Researcher: The target is the ribosomal N-acetyltransferase YdaF, from Pseudomonadota: MSAIVQKRIVLLPPDIIHAGRLFALIDQSRDTLRAWLPWVDATRSEEDSRQFLAGVAEGARNGSVCASWLIERDGELAGCIDIHGISKLHRSGFLGYWLADRFVGKGVMSEAAAQALDIGFGALELNRIVIVAGVENVRSRAVPKAWASSARACSARAASGRPLS

The starting design is an 85-residue minibinder: MKEEYEEYILDLENFDILIIKEGNGYFGIWAFKLNGKIIIRQFSSDSNEPLVLKEDELDEEEKKIVKKKEEEAKKKFEEFIKKNQ

Backbone model:
Amino acid sequence: MSAIVQKRIVLLPPDIIHAGRLFALIDQSRDTLRAWLPWVDATRSEEDSRQFLAGVAEGARNGSVCASWLIERDGELAGCIDIHGISKLHRSGFLGYWLADRFVGKGVMSEAAAQALDIGFGALELNRIVIVAGVENVRSRAVPKAWASSARACSARAASGRPLS
Amino acid sequence: MKEEYEEYILDLENFDILIIKEGNGYFGIWAFKLNGKIIIRQFSSDSNEPLVLKEDELDEEEKKIVKKKEEEAKKKFEEFIKKNQ
Repeated sequence: MSAIVQKRIVLLPPDIIHAGRLFALIDQSRDTLRAWLPWVDATRSEEDSRQFLAGVAEGARNGSVCASWLIERDGELAGCIDIHGISKLHRSGFLGYWLADRFVGKGVMSEAAAQALDIGFGALELNRIVIVAGVENVRSRAVPKAWASSARACSARAASGRPLS
Repeated sequence: MKEEYEEYILDLENFDILIIKEGNGYFGIWAFKLNGKIIIRQFSSDSNEPLVLKEDELDEEEKKIVKKKEEEAKKKFEEFIKKNQ
């Protein structure tokens, strides 16, 4: 039997107990995240983060078109990752994510993505996942447009009740 | 400043590799279905060792198939790195 490798990266279920940690992470990273994620400046308090976590947790329990997780590295929150726009008919979805600045370039995103894809192709029974990633100069490339779309799409669907397609 | 975005599609029915730039390095992720199992492997431009995120229960024939596909994916990853350095 191979040695068991202890994971440095853990995908946490969305739970309102993490609201304070999540808000602090967003608030610390605001200057970098707002360039890519329009929702960042609408997250103004721990309560906003709590409502976000409550909404995605509710969706997960009800088999929503979004599956979302918090990324934790060695016990610290590092960002968020989700699979959104899930179509059971097409067995497809979109991967979205963001990382706080201090976690960029440390393999966090790659490992978190691999874990999310394992869930997406496994338990979610998807066959295709689309990933949208920013292409920048060599200095900065980390934050995908897809996470901004995911957060807005989940919020818009809940507010309007209108199907995405 | 306006940024360009690319879409990457990872499809279990077609062999492909997802390559992500993170900081100064690149990571490659690929997946395929084998006998009802989902095999996922990771490559990094900063490491000689692929990352295996979960243990797979593979028989000896399955191990050979996975190893062959890993070699193919690694070649694609390395070709990408050379072109984009």

Where do they meet?

Modeller: The binder's first strand pairs, backbone to backbone, with the target strand running from I129 to A133. Other binder strands cover the target's helical surface from S110 to F121 and reach its G105 loop. These structures, and every verdict on binding, are computed predictions rather than measurements.

Researcher: What happens with binder mutations E7→K, I9→L and L12→T?

Modeller: This mutant is expected to be a weaker binder than the parent sequence, meaning the best design so far. Originally, first-strand E7 and I9 rest against target V130, and loop residue L12 against target F121 and N127. The mutant cannot be placed reliably, so its new contacts are unknown.

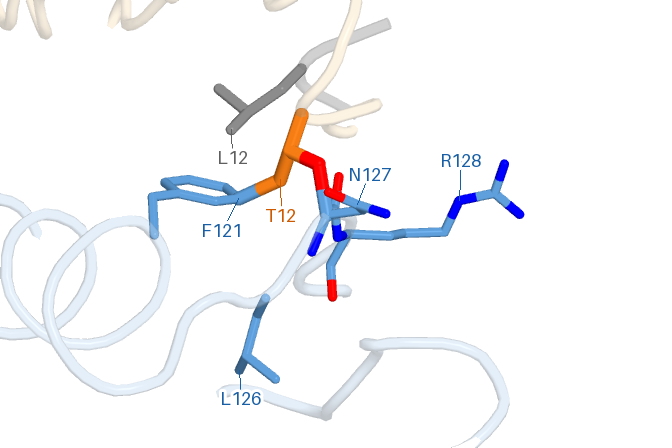
L12→T near target F121 and N127, with the old side chain gray, the new one orange and target residues blue. In every panel, a dashed line is a polar contact in that particular model; some don't hold up in repeat predictions, and the text doesn't count them.

Researcher: And E22→V with A31→Y?

Modeller: A weaker binder is expected, with no dependable placement. The parent's E22, on strand two, hydrogen-bonds to the backbone of target G105 and M109, which a valine side chain cannot do. Tyrosine might also crowd target F121, which binder A31 touches.

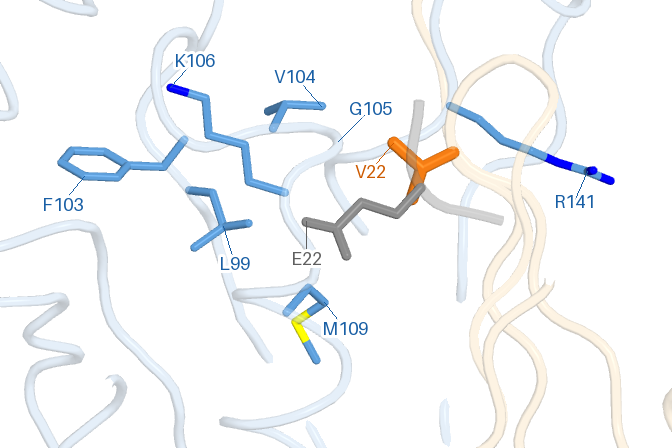
E22→V, overlaid on the parent's pose, near target V104, G105 and M109.

Researcher: What about E6→L and I29→F?

Modeller: This is expected to be a stronger binder, and becomes the parent sequence. Binder L6 keeps the backbone bond to target A133. On strand three, F29 retains isoleucine's contacts with target S110, A113 and A114 and adds L117. The larger ring plausibly covers the helix better, though neither mutation is isolated.

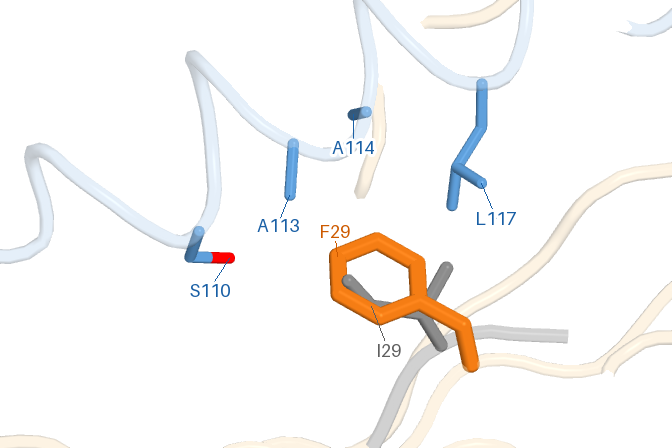
I29→F beside target S110, A113, A114 and L117.

Researcher: How do L12→I, F29→M and Q42→R fare?

Modeller: They are expected to give a much weaker binder, whose position is uncertain. The mutations reshape the side chain against target F121, remove the ring on the helix and replace the glutamine hydrogen-bonded to target S110. Any could contribute.

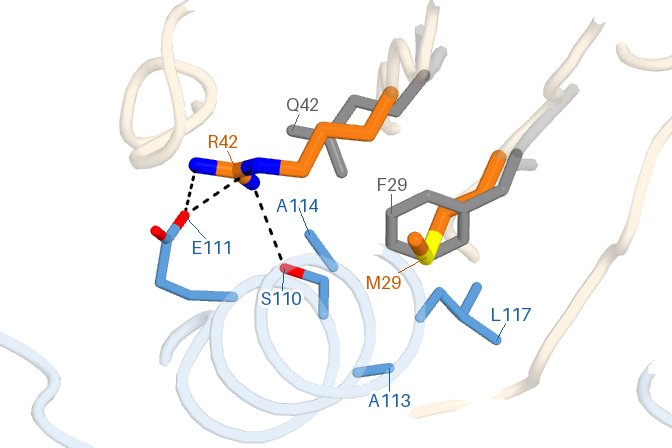
F29→M and Q42→R near target S110, A114 and L117.

Researcher: And E3→Q, L10→K and E22→D?

Modeller: The expectation is a far weaker binder, without a trustworthy arrangement. In the parent, E3 only grazes target E136 and E22 bonds to target G105, while L10 nestles against target L117 and F121. Putting lysine's charge into that hydrophobic patch is a likely cost.

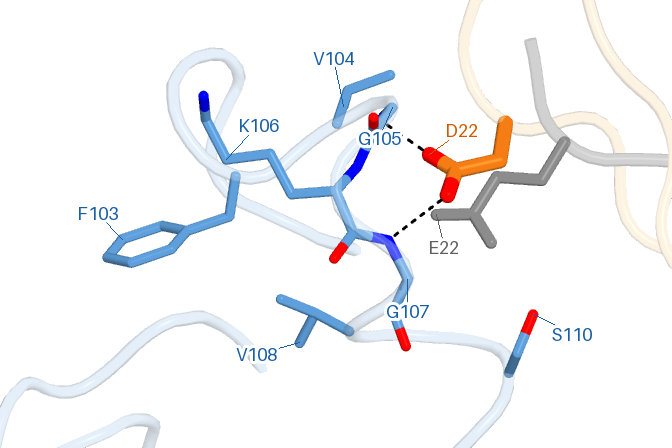
E22→D beside target V104, G105 and G107.

Researcher: What of I9→F with I38→E?

Modeller: That mutant is also expected to be a much weaker binder, and its contacts are unresolved. Binder I9 lies against target R128 and V130, and I38, on strand four, against target F121. Glutamate probably suits that aromatic neighbour poorly, and phenylalanine may be too bulky.

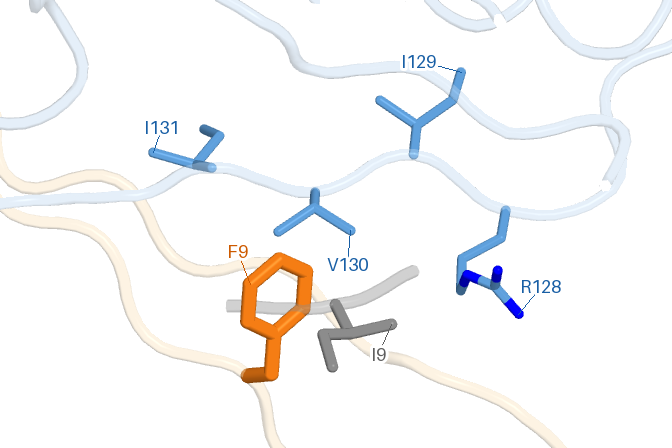
I9→F, overlaid on the parent's pose, near target R128 and V130.

Researcher: How about E22→D, G25→I and Q42→M?

Modeller: A stronger binder is expected, so all three carry forward. The shorter D22 still bonds to target G105's backbone, though it leaves V104. Binder M42 trades a hydrogen bond with target S110 for packing, and I25 has no consistent target contact. These contacts don't clearly explain the gain.

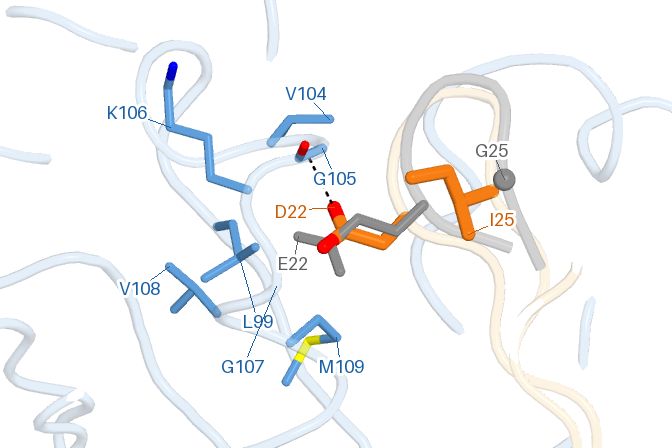
E22→D and G25→I with target V104, G105 and M109.

Researcher: And D22→N with I38→L?

Modeller: This pair is expected to make a far weaker binder, with no reliable fit. Neutral asparagine may accept the hydrogen bond from target G105 less well, while leucine changes the branching against target F121. Their effects can't be separated.

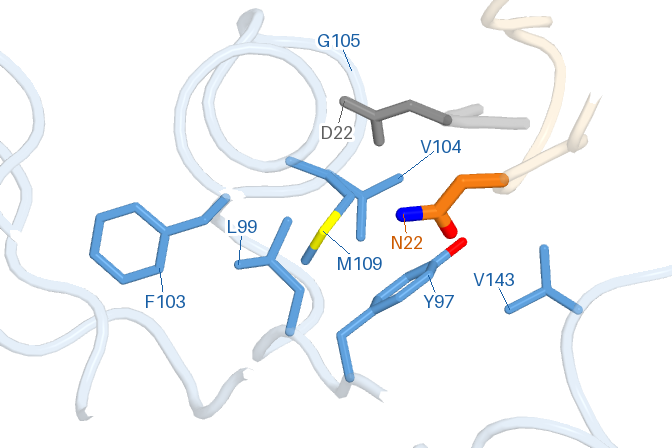
D22→N near target G105 and M109.

Researcher: What do Y5→F, L10→F and D11→E do?

Modeller: A much weaker binder is expected. Binder F5 stays against target V132, F10 against target L117 and F121, and E11 forms a salt bridge with target R128. However, position 11 loses its hydrogen bond to target N127, and packing on target V135, V130 and Y97 is lost elsewhere. Perhaps the larger F10 shifts the sheet.

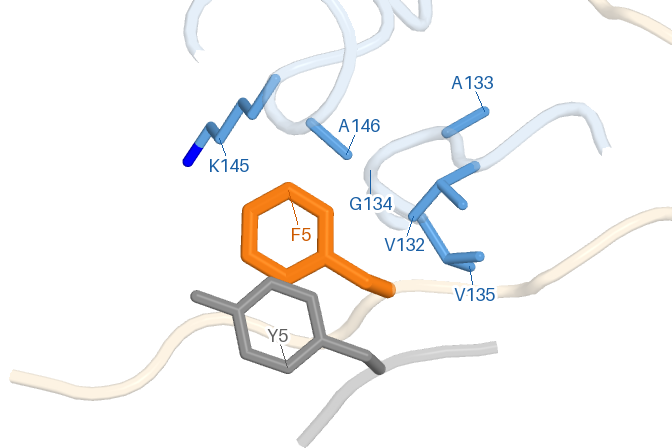
Y5→F beside target V132, G134 and K145.

Researcher: And Y5→F paired with E4→I?

Modeller: It is expected to be a weaker binder. Loop residue I4 keeps glutamate's contacts with target V135. But F5, lacking tyrosine's hydroxyl, no longer touches target K145, and binder D11 loses its bond to target N127. Those losses may explain the decline.

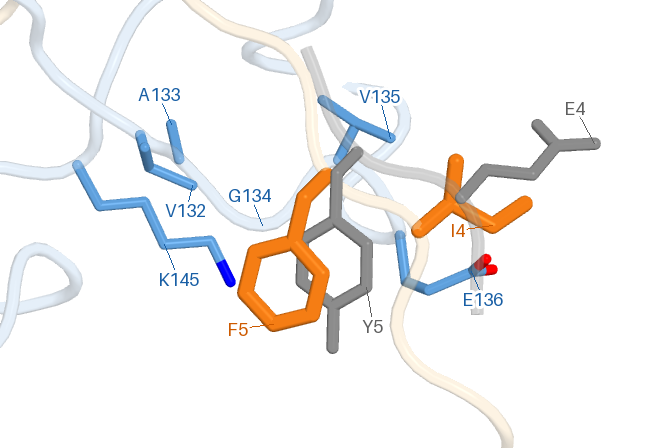
Y5→F and E4→I near target V132, V135 and K145.

Researcher: What about E13→D and I20→S?

Modeller: Expect a far weaker binder, with no clear placement. The parent's loop residue E13 touches target N127, and I20, on strand two, leans on target Y97. Small, polar serine would probably give up that hydrophobic contact.

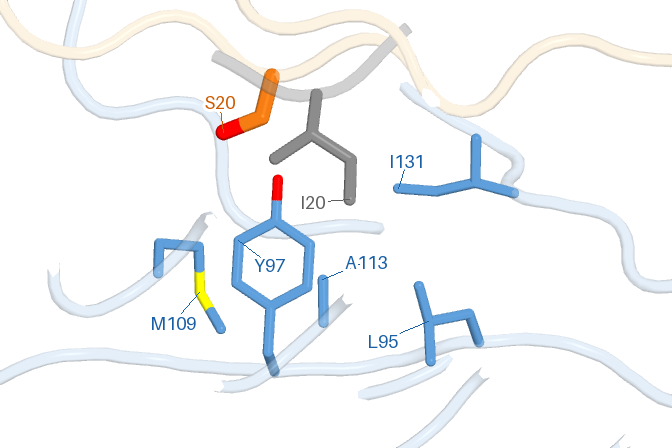
I20→S, overlaid on the parent's pose, near target Y97 and I131.

Researcher: And E13→S with I20→P?

Modeller: Again a much weaker binder is expected, and its pose is uncertain. The same contacts with target N127 and Y97 are at stake. Proline also lacks a backbone hydrogen-bond donor, so it may disrupt the binder's own sheet.

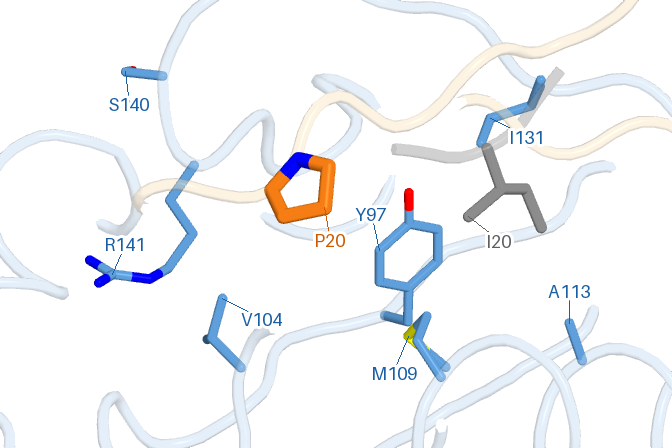
I20→P, overlaid on the parent's pose, near target Y97 and M109.

Researcher: How do Y5→M, F29→M and I38→L compare?

Modeller: The mutant is expected to be a far weaker binder. M5 and L38 keep their predecessors' partners, but M29 loses target S110, and binder D11's bond to target N127 disappears. Flexible methionine may cover the helix less well than a ring, though these modest changes hardly explain so large a drop.

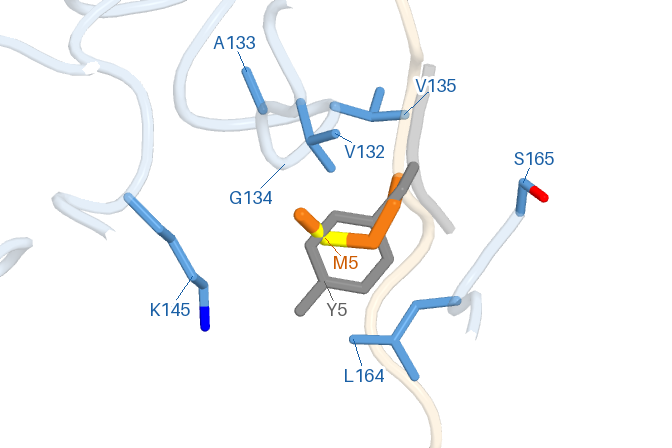
Y5→M beside target V132, G134 and K145.

Researcher: What about I20→Q with D22→E?

Modeller: They are expected to yield a much weaker binder, lacking a credible placement. Glutamate at binder position 22 bonds to target G105 in earlier parents, so suspicion falls more on polar glutamine replacing isoleucine against target Y97.

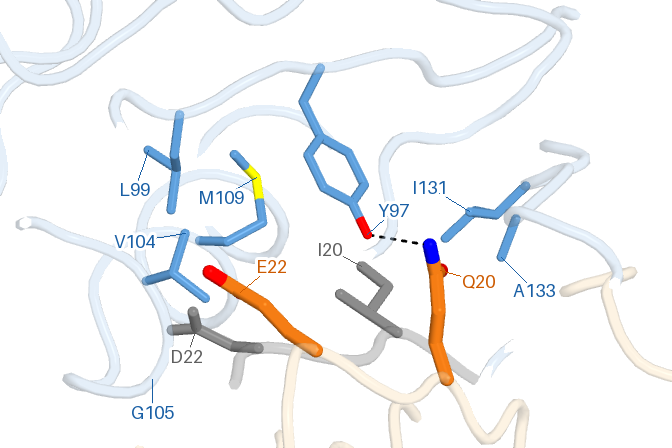
D22→E and I20→Q near target Y97, G105 and M109.

Researcher: And Y5→E with Y8→Q?

Modeller: This is expected to be a stronger binder, and is the new parent sequence. E5 still touches target V132 and adds a salt bridge to target K145. Q8 gives up packing on target I131 but keeps the backbone bond, while binder I20 gains contact with I131. The charge pairing plausibly helps, though either mutation could contribute.

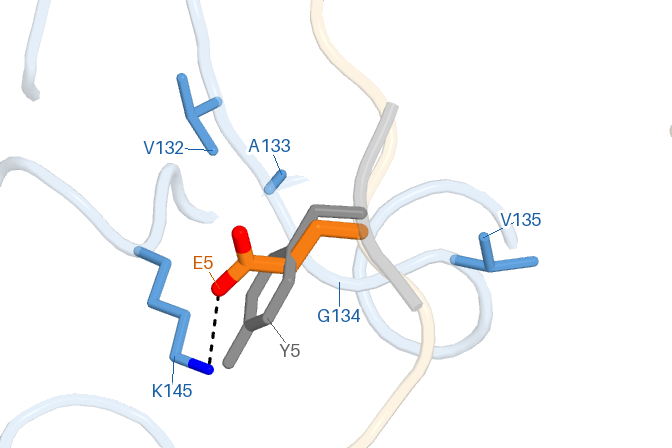
Y5→E near target V132 and K145.

Researcher: What follows from L6→F and F27→Y?

Modeller: An about equally strong binder is expected, so the parent sequence stays. F6 adds packing on target A133, G134 and V135, and Y27 touches target S110 as phenylalanine does. Binder I20 loses target I131, possibly offsetting the extra contact.

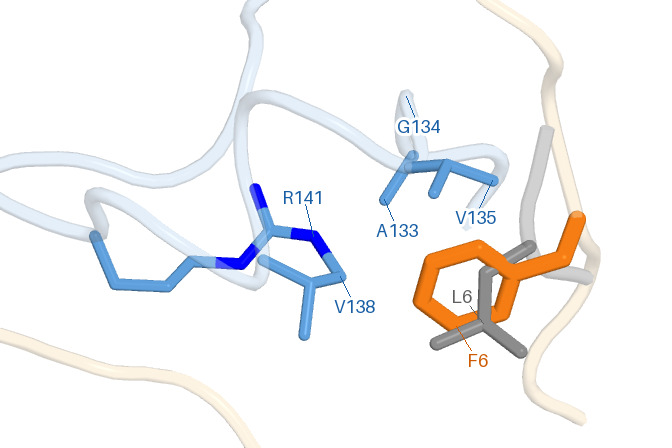
L6→F beside target A133, V135 and V138.

Researcher: And I9→T with E13→D?

Modeller: A stronger binder is expected, and both mutations are kept. T9 preserves the contacts with target R128 and V130, being branched like isoleucine but more polar. D13 hydrogen-bonds to target N127, which glutamate merely touches, and that may help. Its presence here also points to I20→S as the likelier problem in their earlier pairing.

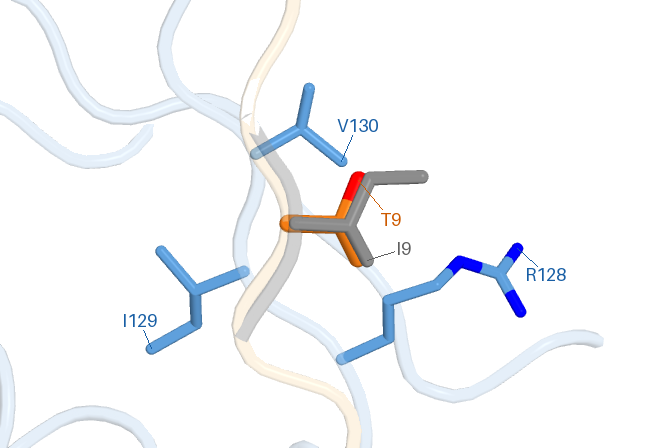
I9→T beside target R128, I129 and V130.

Researcher: Which design comes out best overall?

Modeller: That last mutant, which is expected to be a much stronger binder than the start. It carries Y5→E, E6→L, Y8→Q, I9→T, E13→D, E22→D, G25→I, I29→F and Q42→M: MKEEELEQTLDLDNFDILIIKDGNIYFGFWAFKLNGKIIIRMFSSDSNEPLVLKEDELDEEEKKIVKKKEEEAKKKFEEFIKKNQ

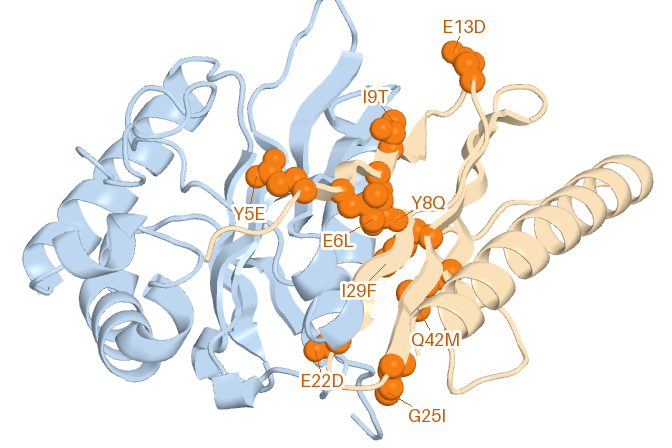
The final complex, with the target pale blue, the binder pale orange and side chains that differ from the start as orange spheres.

Researcher: So what does this target want from a binder?

Modeller: The predictions favor a paired strand, with binder positions 4, 6, 8, 10 and 12 bonding to the target's backbone. They also favor hydrophobic side chains alongside it: L10, L12 and I38 against target F121, I20 against target Y97 and I131, and aromatic F29 on the helix. Around these, they prefer acidic residues with specific partners: E5 for target K145, D13 for target N127 and D22 for the target's G105 loop.

They argue against charges beside target F121, polar residues or proline at binder position 20, and methionine at 29. Because the mutations come in groups, each single-position preference remains an inference.